The target is an RCC1 domain-containing protein from Clostridioides difficile, possibly a single domain of it.

Target sequence: GSSSYGQLGLGDTAGKRVFTRMNVENIKDVVCGKMHVVVLKNDGTVWNSGNNSNGQLGLGDTTNRNVFTKVDIDNVKDVICGSSHTFIIKNDDTVWACGLNTSGQLGLGDTTNKNVFTKVDIDNVK

Starting minibinder: MNELLMLFFKVVEENPKASHKSKAKFMRKILEAAQEVDTFEEALEKFNELAKEFRRDVAEDLAQ

Predicted complex (target, then binder):
Amino acid sequence: GSSSYGQLGLGDTAGKRVFTRMNVENIKDVVCGKMHVVVLKNDGTVWNSGNNSNGQLGLGDTTNRNVFTKVDIDNVKDVICGSSHTFIIKNDDTVWACGLNTSGQLGLGDTTNKNVFTKVDIDNVK
Amino acid sequence: MNELLMLFFKVVEENPKASHKSKAKFMRKILEAAQEVDTFEEALEKFNELAKEFRRDVAEDLAQ
């Protein structure tokens, strides 16, 4: 907010309540991890919010989001959350992952966190 | 700042044993309700009703 209290709201503050619509419609599915939310829309787009300290929102950084933010990936038919990581399945049945990976939980053959959705190579899984 | 999302995560933090399924149901209902209202006051009323339902769901799950 712009007031001396640092927020807009109702009551005795100088501002007014800010209504922020969640900006997500035509929802196909909603899944949650421990502290992040993944929304799949009917058009195959994915919109994420919440904790991103491990890159689990797949937005190319590790900055938390307090609004649903579109991920730069399309043609998604399914979404799955672990506690601090995210999987998507595209219409072509490829699997993509991001987030916490220090225990190899993304199935990528390494232990490096991924902050962008990274294709899981099922043929190389050992 | 999205105030409904902030409230959602606050309620979730207060209920750390909530299942991922219960949290997803809670969020889906918030998203559906938020599309039906025009003011924050209406949205907050719906949110509080849904939060009570979520807390009940969590309590029922833990009682098993």

Every structure and binding outcome here is a computational prediction, not a measurement.

## Mutant 1: K23→L

Should K23→L be made, predicted recognition of the target improves. In helix 2, K23 rests against target C32 and hydrogen-bonds to the backbone of G33 and K34. Leucine keeps only the C32 contact, which suggests that a nonpolar side chain is worth more here than those bonds. L23 is carried forward.

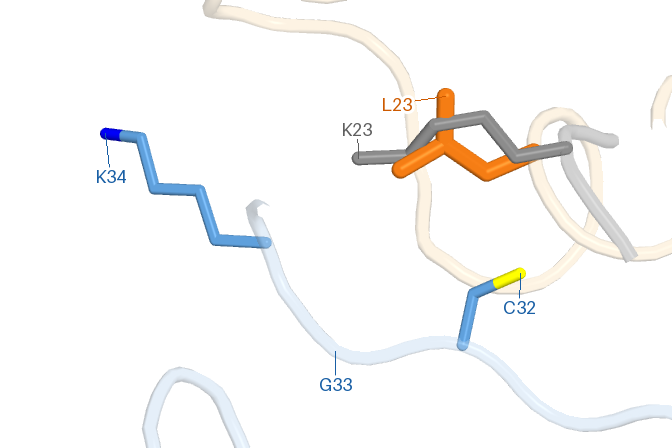
K23→L beside target C32, G33 and K34, with the old side chain gray, the new one orange and target residues blue. Each close-up shows one of several predicted models, with close polar atoms joined by dashes; the text goes by what most predictions agree on, which may be fewer bonds.

## Mutant 2: E41→D

E41→D versus the best design so far: equivalent predicted binding. Neither acid makes steady contact with the target from this helix 3 position, so the shorter chain probably matters little. E41 stays.

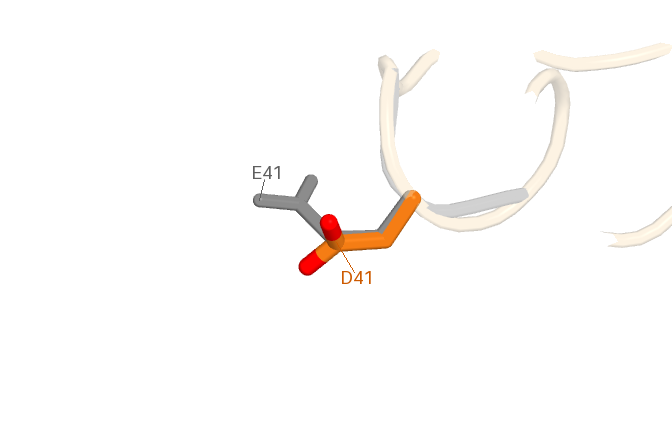
E41→D, with the old binder overlaid on the new pose and no target residue near enough to draw.

## Mutant 3: H20→N

If you make H20→N, predicted binding goes down. Asparagine preserves this helix 2 residue's hydrogen bond to the backbone of target C32 and still touches C32 and G33, but loses G82 and S83. The histidine ring seems to matter for spanning both target loops, and it is retained.

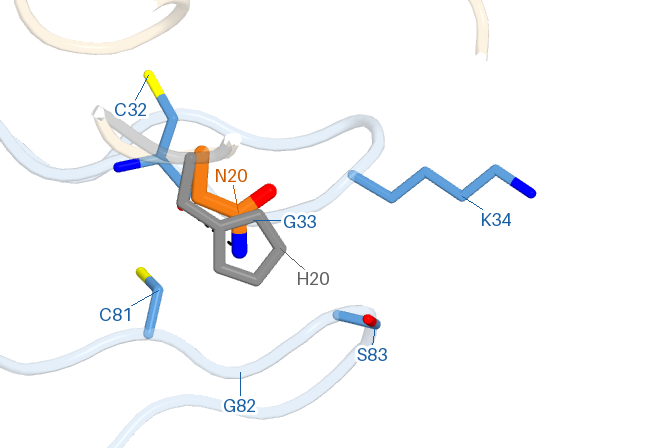
H20→N among target C32, G33, K34, C81, G82 and S83.

## Mutant 4: E13→Q

For the E13→Q mutant, the modelled interface binds about the same. Both side chains lie against target M35 from helix 1, so a negative charge appears unnecessary for this contact. E13 stays.

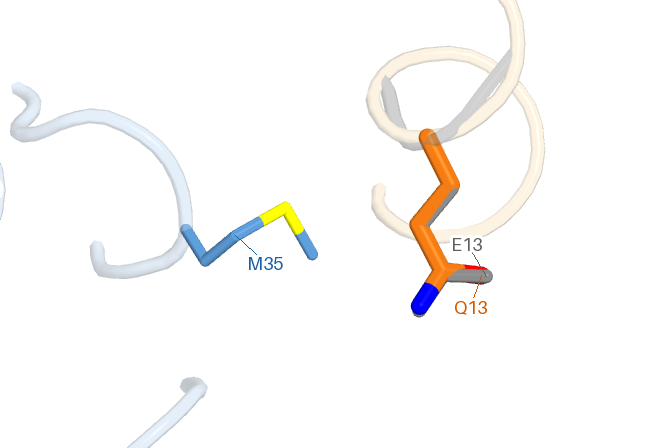
E13→Q beside target M35, with the old binder overlaid on the new pose.

## Mutant 5: L23→F

With L23→F, predicted binding weakens. Phenylalanine still meets target C32, but the binder's H20 loses target G82 and its I30 loses target M22. The rigid ring may be too bulky, displacing its helix 2 neighbors. L23 is kept.

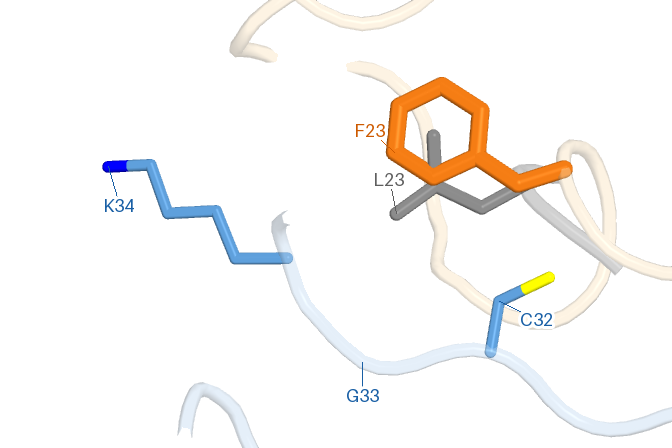
L23→F beside target C32, G33 and K34.

## Mutant 6: M1→P

Should M1→P be made, recognition of the target is expected to improve. Both residues touch target N66 from the binder's N-terminus, so the contacts do not explain the gain. Proline might steady the lead-in to helix 1. P1 is carried forward.

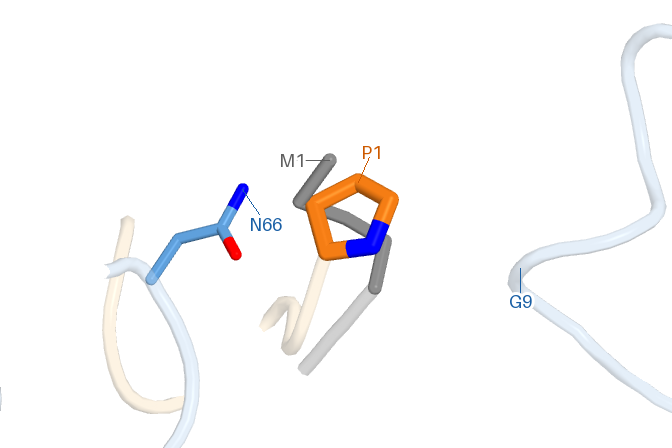
M1→P with target G9 and N66.

## Mutant 7: I30→P

I30→P versus the best design so far: far weaker predicted binding. I30 leans on target M22, whereas the mutant cannot be placed reliably on the target. Proline lacks a backbone NH and probably disrupts helix 2, which carries much of the interface. I30 stays.

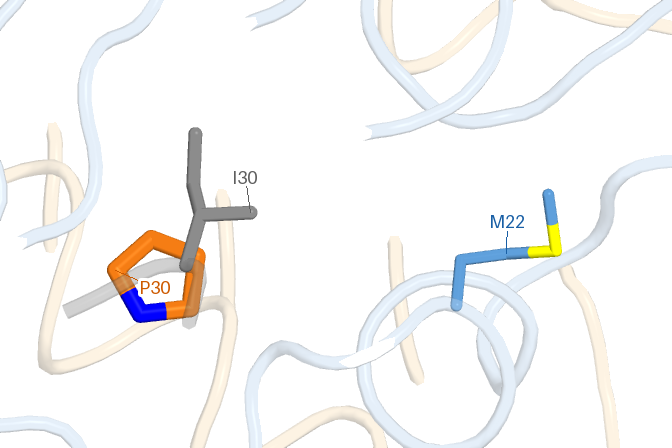
I30→P beside target M22.

## Mutant 8: A24→I

If you make A24→I, predicted binding drops sharply. A24 in helix 2 sits against target V31, and with isoleucine no dependable binding arrangement emerges. The gap likely fits a methyl group but not a bulky, branched chain. A24 is retained.

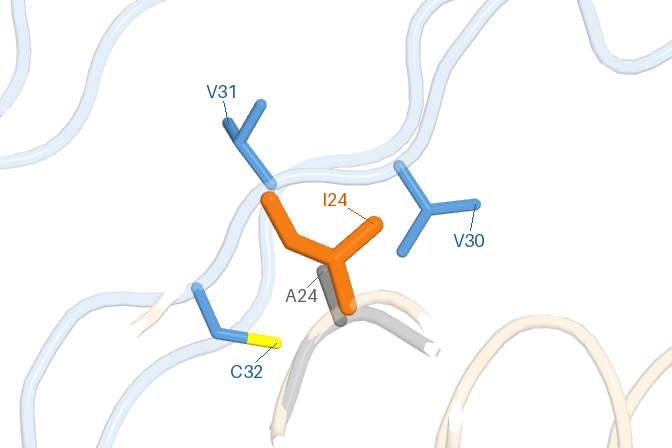
A24→I overlaid on the earlier design's pose, near target V30, V31 and C32.

## Mutant 9: A43→K

For the A43→K mutant, the modelled interface binds much worse. A43 in helix 3 touches the ring of target F19, while the mutant's position on the target is uncertain. A long, charged lysine probably crowds this nonpolar contact, and target R21 may repel it. A43 stays.

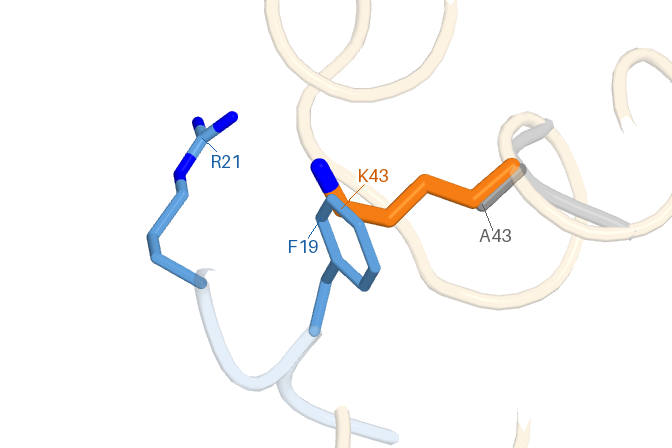
A43→K overlaid on the earlier design's pose, near target F19 and R21.

## Mutant 10: F9→Y

With F9→Y, predicted binding improves. The ring in helix 1 keeps its contacts with target M35, H36, V37, S49 and G50. The added hydroxyl forms hydrogen bonds to the backbone of target V37, S49 and G50 and to the S49 side chain. It seems to satisfy polar groups that phenylalanine merely covers. Y9 is carried forward.

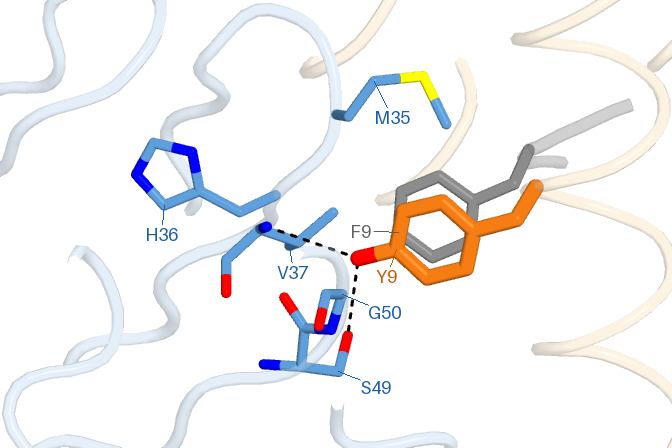
F9→Y among target M35, H36, V37, S49 and G50.

## Mutant 11: A34→E

Should A34→E be made, predicted recognition deteriorates greatly. In helix 2, A34 touches target F19 and hydrogen-bonds through its own backbone to target R21. Glutamate keeps the F19 contact but trades that bond for others, to the F19 and T20 backbone and the T20 side chain. The binder's N2 also loses target T20, R21 and M22. Accommodating the charge may pull the interface out of register. The substitution is dropped.

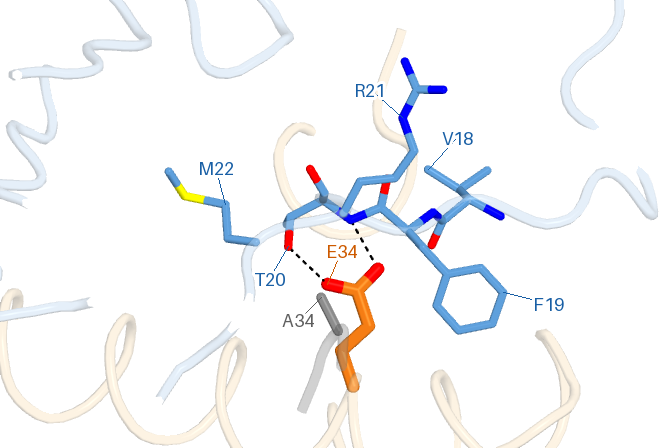
A34→E beside target V18, F19, T20, R21 and M22.

## Mutant 12: L7→H

L7→H versus the best design so far: weaker predicted binding. Neither residue touches the target steadily in this comparison, though the binder's I30 loses target M22. The effect may be indirect, since histidine supports a helix such as helix 1 less well than leucine. L7 stays.

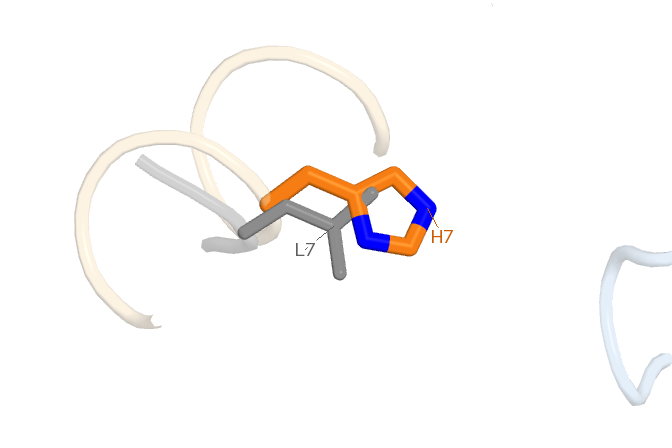
L7→H, with no target residue near enough to draw.

## Mutant 13: F40→W

If you make F40→W, predicted binding goes up. In helix 3, phenylalanine touches target G9, whereas tryptophan lies against target R17. The broader indole plausibly offers arginine a better surface, perhaps with cation–π character. W40 is carried forward.

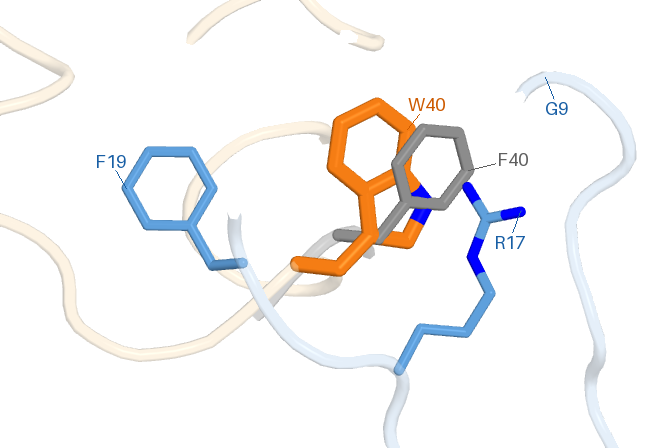
F40→W with target G9, R17 and F19.

## Mutant 14: A34→Q

For the A34→Q mutant, the modelled interface binds better. Glutamine keeps alanine's contacts with target F19 and M22 and its backbone bond to R21. It also rests against R21 and hydrogen-bonds to the M22 backbone. Given glutamate's result, albeit on an earlier design, the site seems to welcome a longer chain ending in a neutral amide, which can donate a hydrogen bond as a carboxylate cannot. Q34 is carried forward.

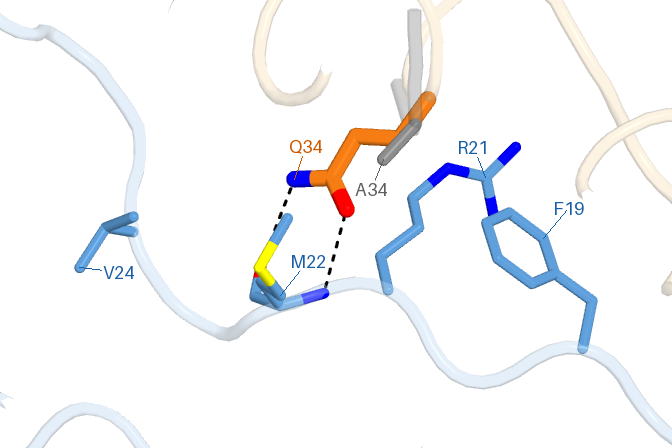
A34→Q beside target F19, R21, M22 and V24.

## Mutant 15: N48→Q

With N48→Q, predicted binding holds roughly steady. N48 in helix 3 only grazes target Y5, and glutamine makes no lasting contact, so there is probably little to lose. N48 stays.

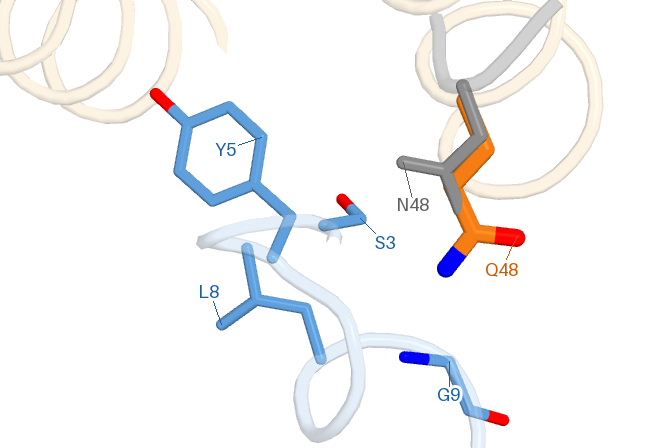
N48→Q near target S3, Y5, L8 and G9.

## Mutant 16: E13→R

Should E13→R be made, predicted recognition deteriorates severely. Arginine touches target M35 just as glutamate and glutamine do, so the contacts do not account for the loss. Its bulk, or its positive charge in the vicinity of target K34, may be responsible. E13 is retained.

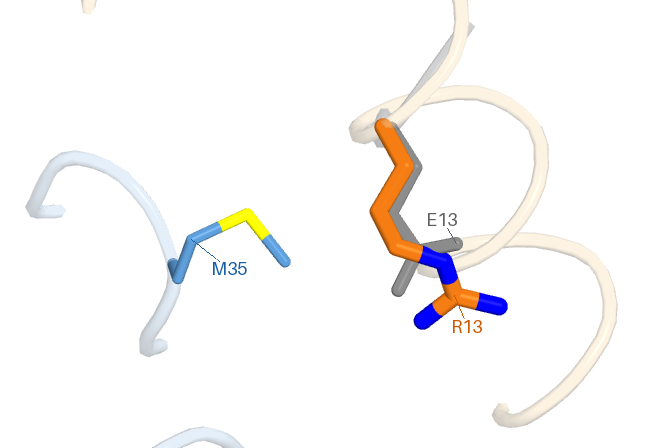
E13→R beside target M35, with the old binder overlaid on the new pose.

## Overall best design

The best design is mutant 14, which combines M1→P, F9→Y, K23→L, A34→Q and F40→W. It is predicted to bind far better than the starting minibinder, with a confidently modelled interface.

Final sequence: PNELLMLFYKVVEENPKASHKSLAKFMRKILEAQQEVDTWEEALEKFNELAKEFRRDVAEDLAQ

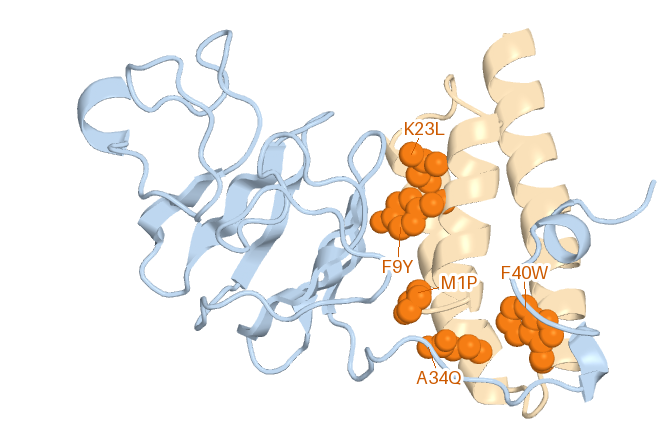
The final complex, with the target pale blue, the binder pale orange and side chains that differ from the start as orange spheres.

## What this target wants

The predictions favor a nonpolar core. Binder L5, F8, M27, I30 and L31, which were mostly left unvaried, cover a patch including target M22, V30, V37 and F68. Around it, they favor polar groups that reach the target's backbone: tyrosine at binder position 9 for target V37, S49 and G50, histidine at 20 for C32, and glutamine at 34 for M22. Binder D38, also untested, forms a salt bridge with target R21.

Size appears to matter site by site. The models prefer tryptophan at binder position 40 against target R17 and F19, a medium aliphatic chain at 23 against C32, and alanine at 24 and 43. They also prefer proline at position 1 and leucine at 7, for less certain reasons, while conservative changes at 41 and 48 make little difference.

The predictions most strongly disfavor proline at binder position 30, isoleucine at 24, lysine at 43, glutamate at 34 and arginine at 13. Asparagine at 20, phenylalanine at 23 and histidine at 7 carry smaller predicted costs.